Q: The target is a bacterial ribosomal protein S18-alanine N-acetyltransferase, with this sequence: MPSDNLAFAELTADHLHDVLHIERDSFADPWSLSAFRNFIVLYRTSWVALLDKKVAGYLVTQWVLDEVHILNLATDKSMRRNGVASFLLDFLFERAVRQRMADVYLEVRESNESAKALYRRYGFAELGIRKSYYHDGENALVMHRRVRKTERPEEAEGE

The starting design is a 66-residue minibinder: MREELKRLAREIIAIRQQKGKAAWRQEVRVKNGMFVVVLRDEEGIEYEFEAESIEEALEVVREIVR

The two are predicted to dock like this:
């Protein structure tokens, strides 16, 4: 369950050393410092979760037209089971609703059962498979969810 | 053209991630019936091109992102 000590912040240069530590610990092909710096200077669509003022996880997204693309979501392994990923996703959807985004997409390894379970809990559905997507030959599962319908009630079930 | 533009954007993001270039930047738009794609690498170098179809655009993206 999410900890009451969790706080949300926009990912800035001050967070990058902690973010890179998590990134390098989490992925075989981590983003570089330069890549993070370039991305966050040009876009305001990445965030950190802070647990007791320490970076516990981060979420990197790219917003194109009315779609949100989750590019990266990672948590500090030592801080797992504090609801960090859920906390970041809750905020993303709140932000996406306010910005009138329509859809959210992501790719996840077919073997990553814990990530798939998290995304299913958040209402993502399997949309398709990208064959041999990862360099080791593993497929990616494409997952998708509509952002909540607009705040106008009369659009609720016209679909 | 809007749905095609969205599809192009999604596929470019997927290629970038597949090739380990998820931190690259992209922009897509339509100009005079052509798709216009801009990619920016981690060094800040921009690549811009036009294509008549999504398939053509993705072929070029795969060459650039490689």
């Amino acid at each position: 369950m999410p900890s009451d000590n969790l706080a949300f912040a926009e990912l800035t240069a001050d967070h990058l050393h902690d973010v890179l530590h998590i990134e390098r610990d989490s992925f075989a092909d981590p983003w570089s410092l330069s890549a993070f710096r370039n991305f966050i200077v040009l876009y305001r669509t990445s965030w950190v979760a802070l647990l007791d003022k320490k970076v516990a996880g981060y979420l990197v997204t790219q917003w194109v037209l009315d779609e949100v693309h989750i590019l990266n979501l990672a948590t500090d392994k030592s801080m797992r089971r504090n609801g960090v990923a859920s906390f970041l996703l809750d905020f993303l959807f709140e932000r996406a609703v306010r910005q009138r985004m329509a859809d959210v997409y992501l790719e996840v390894r077919e073997s990553n059962e814990s990530a798939k379970a998290l995304y299913r809990r958040y209402g993502f559905a399997e949309l398709g498979i990208r064959k041999s997507y990862y360099h080791d030959g593993e497929n990616a599962l494409v997952m998708h969810r509509r952002v909540r319908k607009t705040e106008r009630p009369e659009e609720a079930e016209g679909e | 053209m809007r749905e095609e533009l969205k599809r192009l954007a999604r596929e470019i993001i997927a290629i970038r991630q597949q090739k380990g270039k998820a931190a690259w930047r992209q922009e897509v738009r339509v100009k005079n019936g052509m798709f216009v794609v801009v990619l920016r690498d981690e060094e800040g170098i921009e690549y811009e091109f036009e294509a008549e179809s999504i398939e053509e655009a993705l072929e070029v993206v795969r060459e650039i992102v490689r």

A: All structures and outcomes here are computed, not measured, with each effect drawn from a comparison of predicted complexes.

Q: What does E11A, in the binder's first helix, do?

A: Computed binding goes down. E11 forms a salt bridge with the target's R130, which alanine cannot make, and the variant has no reliable pose. That charge pair probably helps position the helix. The starting design remains the incumbent.

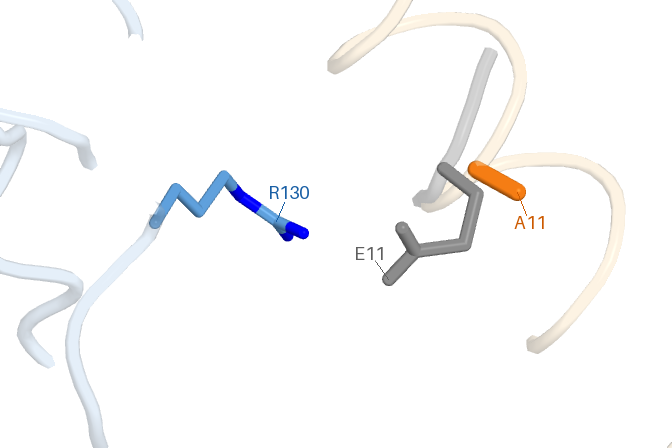
E11A beside the target's R130, with the old side chain in gray, the new one in orange and target residues in blue. These views use one predicted model apiece and draw its polar contacts as dashes; the discussion ignores those that don't recur across predictions.

Q: And I13R, in the same helix?

A: The modelled interface deteriorates sharply. I13 rests against the target's H69, whereas with arginine no convincing placement emerges. A long, charged side chain seems ill suited to a spot filled by a compact hydrophobic one.

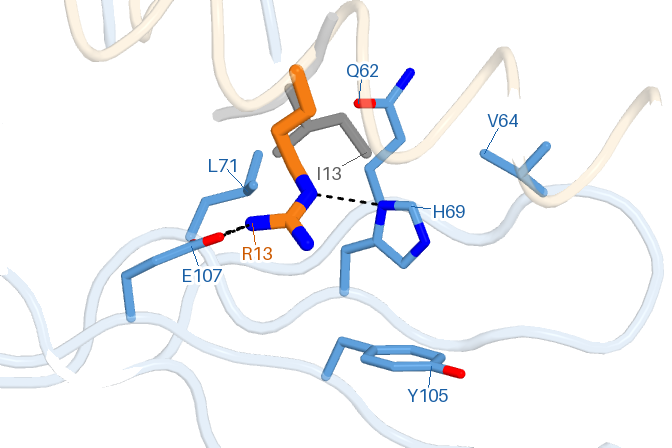
I13R among the target's Q62, V64, H69 and L71.

Q: How does K6I fare together with I13Y?

A: Computed binding falls a long way, and the pose becomes uncertain. K6 forms a salt bridge with the target's D66 and lies against its E67. Isoleucine removes that charge, while tyrosine may be too bulky beside the target's H69. Either substitution could be responsible.

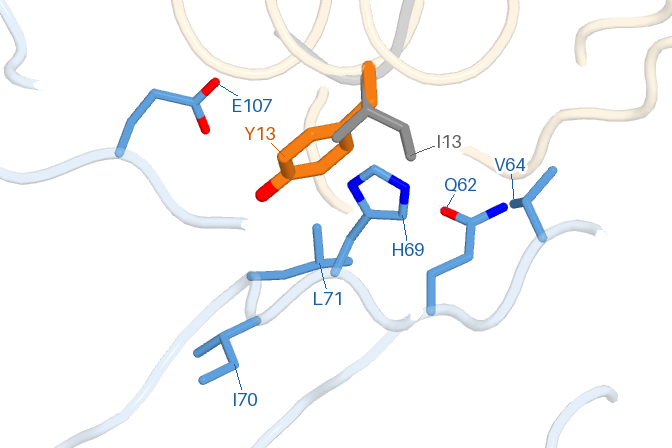
I13Y overlaid on the incumbent's pose, near the target's Q62, V64 and H69.

Q: What about R2V with A9L, both in the first helix?

A: The modelled interface deteriorates badly, leaving no dependable pose. Valine gives up R2's salt bridge to the target's D66. A9 only grazes the target's V64, but leucine may need more room than exists there. This variant cannot separate the two effects.

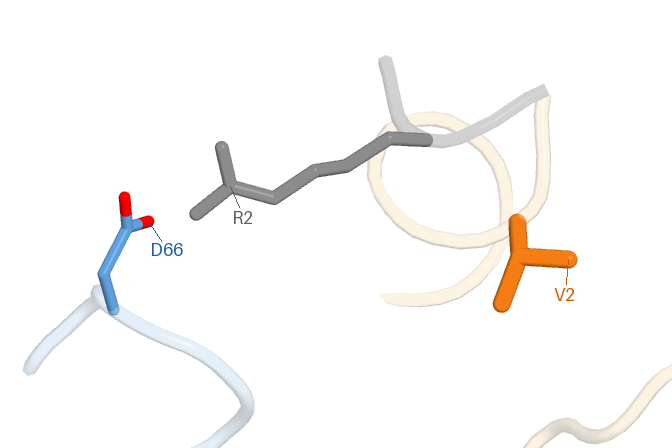
R2V overlaid on the incumbent's pose, beside the target's D66.

Q: What happens with Q18M, farther along that helix?

A: Down goes computed binding. Q18 lies against the target's Y133 and hydrogen-bonds to its backbone; methionine keeps only the packing. The binder's R10, A14 and Q17 also lose hydrogen bonds, to the target's Y105, Y133 and E107 respectively. A new one from the binder's A23 backbone to the target's N38 apparently does not compensate.

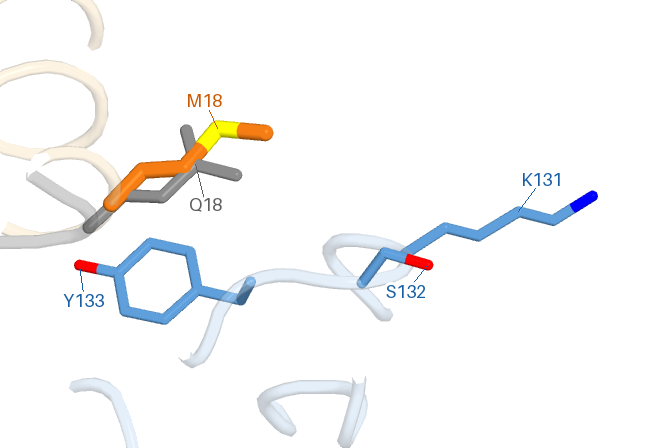
Q18M next to the target's K131, S132 and Y133.

Q: And A23M, in the loop after the helix?

A: The modelled interface improves, and this variant becomes the incumbent. Alanine touches only the target's A35, while methionine also reaches N38 and F39 on the same target helix. Its flexible, nonpolar side chain plausibly covers surface that alanine leaves bare. The binder's A22 now meets the target's F39 too, and the binder's Q17 trades its hydrogen bond to the target's E107 for one to the L71 backbone.

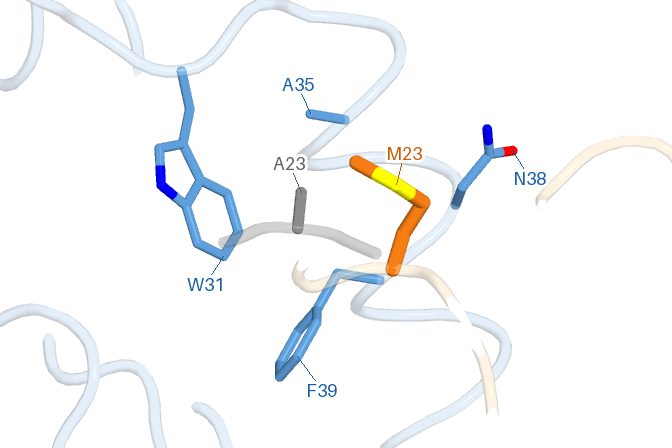
A23M with the target's W31, A35, N38 and F39.

Q: With M23 in place, what does K6E do?

A: It sends computed binding steeply down. In the incumbent, K6 leans on the target's L65 and pairs with its D66. Glutamate puts a negative charge near the target's acidic D66 and E67, and repulsion would explain why no trustworthy pose remains.

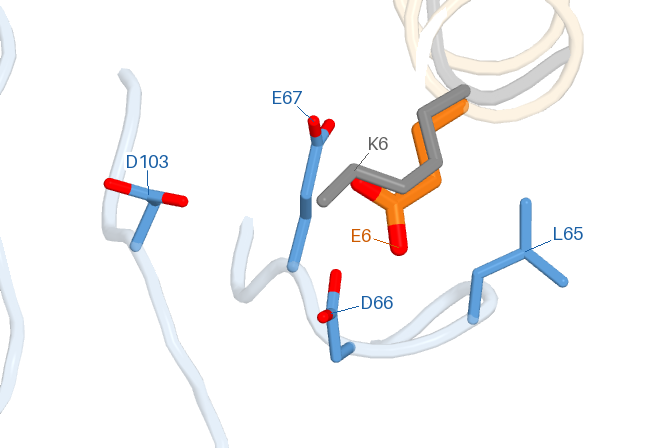
K6E overlaid on the incumbent's pose, near the target's L65, D66 and E67.

Q: How about R2G combined with I54V, in the second helix?

A: Computed binding goes up, so both substitutions join M23 in the incumbent. Glycine drops R2's salt bridge to the target's D66, and position 54 has no lasting target contact before or after. The contacts do not explain the gain, and neither substitution can be credited alone. The R2 bridge does look dispensable, which casts suspicion on A9L in the earlier pair, although valine and glycine may behave differently.

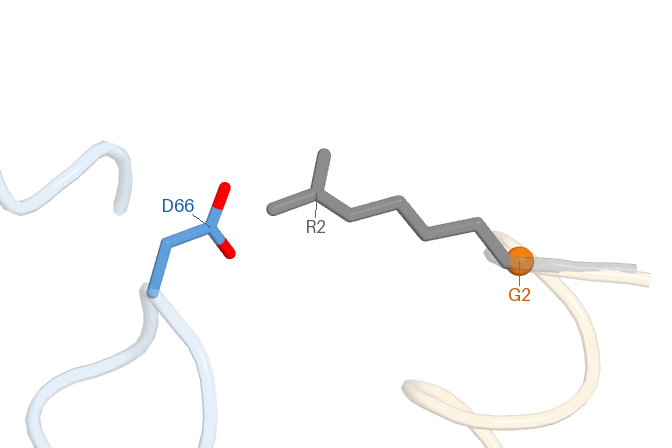
R2G beside the target's D66.

Q: What comes of Q17R, back in the first helix?

A: The modelled interface deteriorates. Arginine keeps Q17's packing and backbone hydrogen bond with the target's L71 and adds a salt bridge to its E107, while the binder's R16 gains a hydrogen bond to the target's Y43. Those additions do not account for a decline. Perhaps confining a large charged group costs more than the bridge returns.

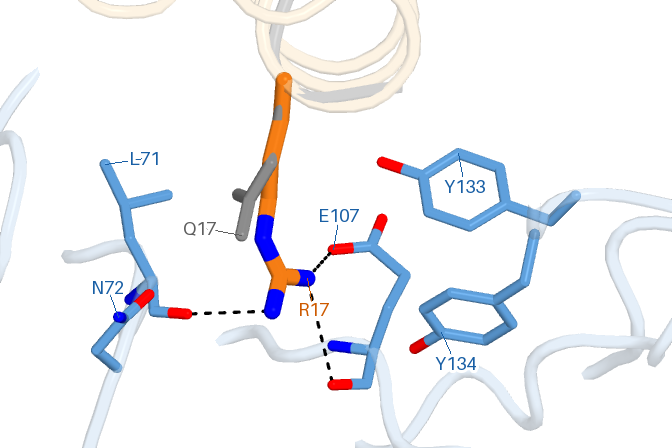
Q17R near the target's L71, E107 and Y133.

Q: And Q17M at the same position?

A: Computed binding holds about level, and the incumbent stays. Methionine loses the hydrogen bond but packs against both W31 and L71 of the target. Elsewhere, the binder's L5 gains contact with the target's L65, and the binder's A22 loses the target's F39. Nonpolar packing seems a fair exchange for the polar bond here.

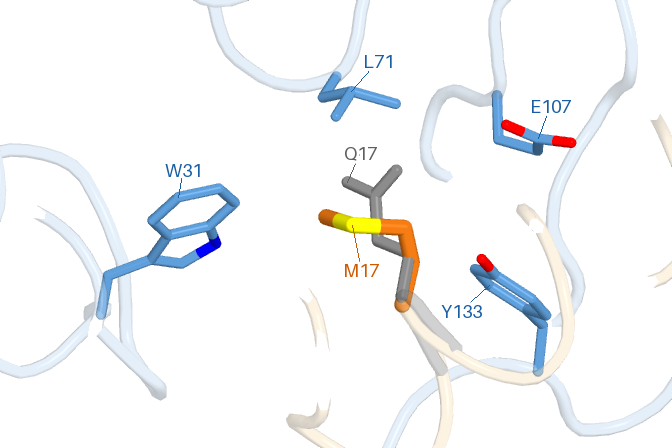
Q17M among the target's W31, L71, E107 and Y133.

Q: What does A14L in the helix do alongside A22T in the loop?

A: A large drop in computed binding follows. Leucine keeps the backbone hydrogen bond to the target's Y133 but lies against its E107 instead of R130. Threonine retains the target's W31 and swaps F39 for L71. The binder's K6, M23 and W24 also lose contacts, with the target's D66, N38 and Y43 respectively. Extra bulk at either position may nudge the binder out of place.

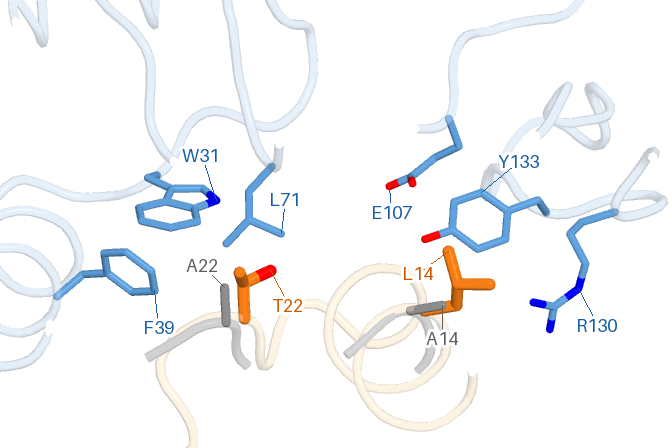
A22T and A14L with the target's W31, F39, L71, E107, R130 and Y133.

Q: How does Q18E turn out?

A: The modelled interface deteriorates. Glutamate still touches the target's Y133 but loses the hydrogen bond to its backbone, and the binder's A22 slips off the target's F39. Neither glutamate nor methionine has glutamine's amide to donate a hydrogen bond, which probably explains why both fall short.

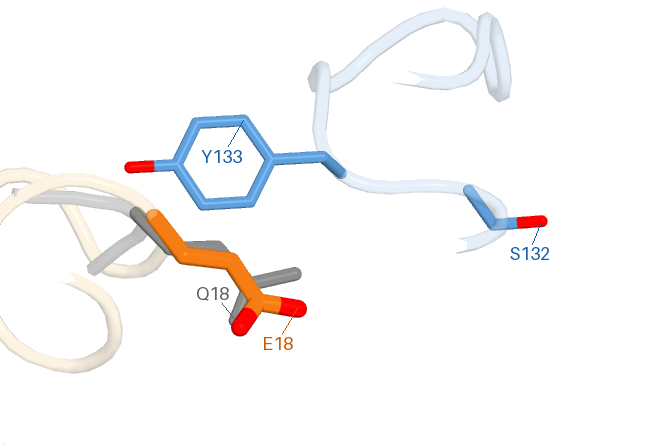
Q18E beside the target's S132 and Y133.

Q: What about A14K with E42V, which lies in a later loop?

A: Computed binding goes down heavily. Lysine preserves alanine's contacts with the target's R130 and Y133 and adds a salt bridge to its E107, though the binder's A22 again loses the target's F39. Position 42 just brushes the target's N38 either way. Crowding or repulsion beside the target's R130 is plausible, but E42V could also contribute.

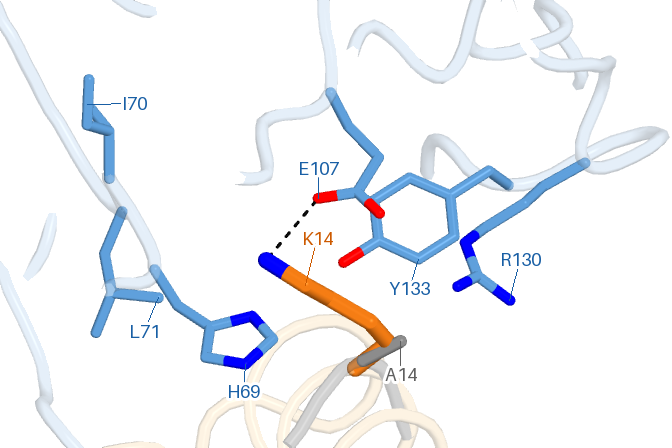
A14K near the target's E107, R130 and Y133.

Q: And R16M, in the first helix?

A: The modelled interface is essentially unchanged, so the incumbent stands. R16 hydrogen-bonds to the target's Q62, while methionine makes no consistent target contact, and the binder's L5 picks up the target's L65. The hydrogen bond seems to be worth little.

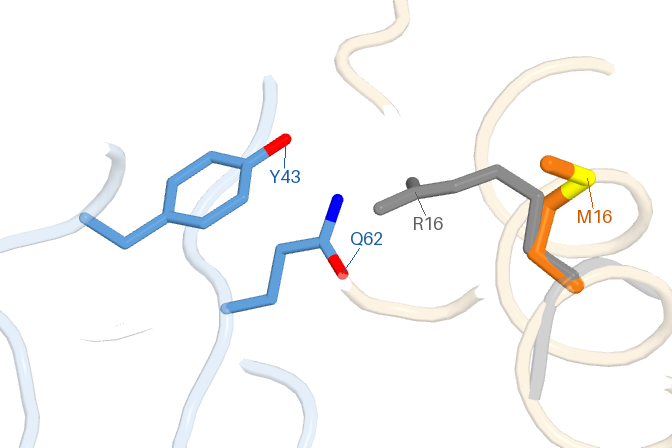
R16M with the target's Y43 and Q62.

Q: What does R16K do there?

A: Computed binding rises, and K16 enters the incumbent. Lysine gives up the hydrogen bond and only skims the target's Y43 and Q62. The binder's W24 loses its backbone hydrogen bond to the target's Y43. The binder's L5 meets the target's L65, but it does so with methionine too, so the contacts leave lysine's advantage unexplained.

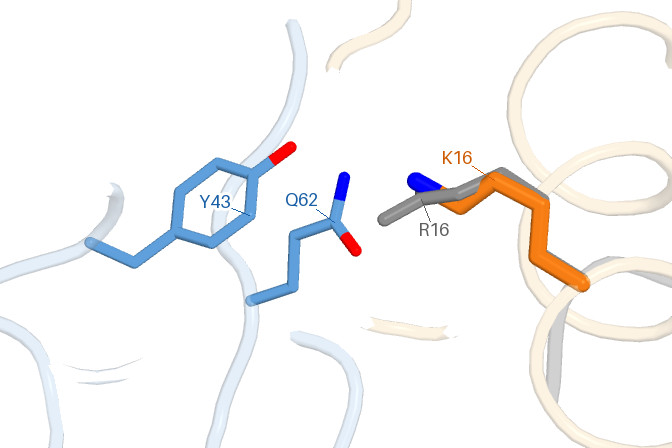
R16K with the target's Y43 and Q62.

Q: How does R10W in the helix fare with A22K in the loop?

A: The modelled interface deteriorates severely, with no credible pose. R10 forms a salt bridge with the target's E67, packs against its H69 and Y105, and hydrogen-bonds to Y105. Tryptophan cannot supply that charge. Lysine, meanwhile, puts a long charged chain where A22 nestles against the target's W31 and F39. Either change could do the damage.

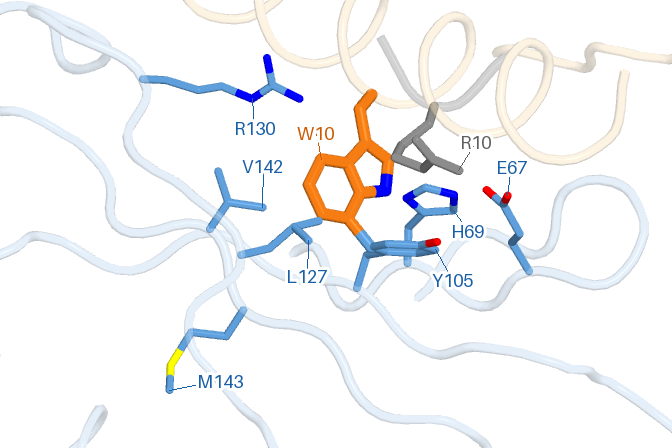
R10W among the target's E67, H69, Y105 and R130.

Q: Which design is best overall?

A: The one carrying R2G, R16K, A23M and I54V. Its computed binding is far above that of the start, and its interface is confidently predicted: MGEELKRLAREIIAIKQQKGKAMWRQEVRVKNGMFVVVLRDEEGIEYEFEAESVEEALEVVREIVR

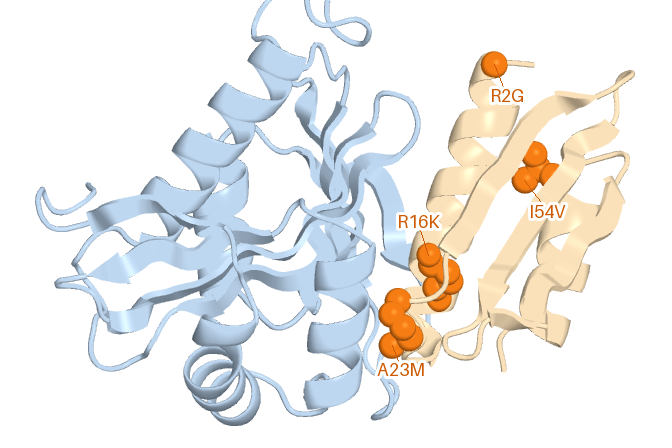
The final complex, with the target in pale blue, the binder in pale orange and side chains that differ from the start as orange spheres.

Q: What does this target want from a binder?

A: The predictions favor a helix with complementary charges: K6 and R10 facing the target's D66 and E67, and E11 facing its R130. They also favor compact, hydrophobic I13 against the target's Q62, V64 and H69, and glutamine at 18 to bond with the target's Y133 backbone. Position 17 accepts glutamine or methionine, and lysine does best of those tried at 16.

In the binder's loop, methionine at 23 is preferred for covering the target's A35, N38 and F39. The binder's L5 and R25 add packing against the target's L65 and L42. Alanine looks safest at binder positions 9, 14 and 22, although larger residues appear there only in paired substitutions.

The predictions argue against an acid at 6, alanine at 11, arginine at 13 or 17, and losing the amide at 18. They also discourage counting on an added salt bridge, since computed binding falls in both variants that gain one to the target's E107.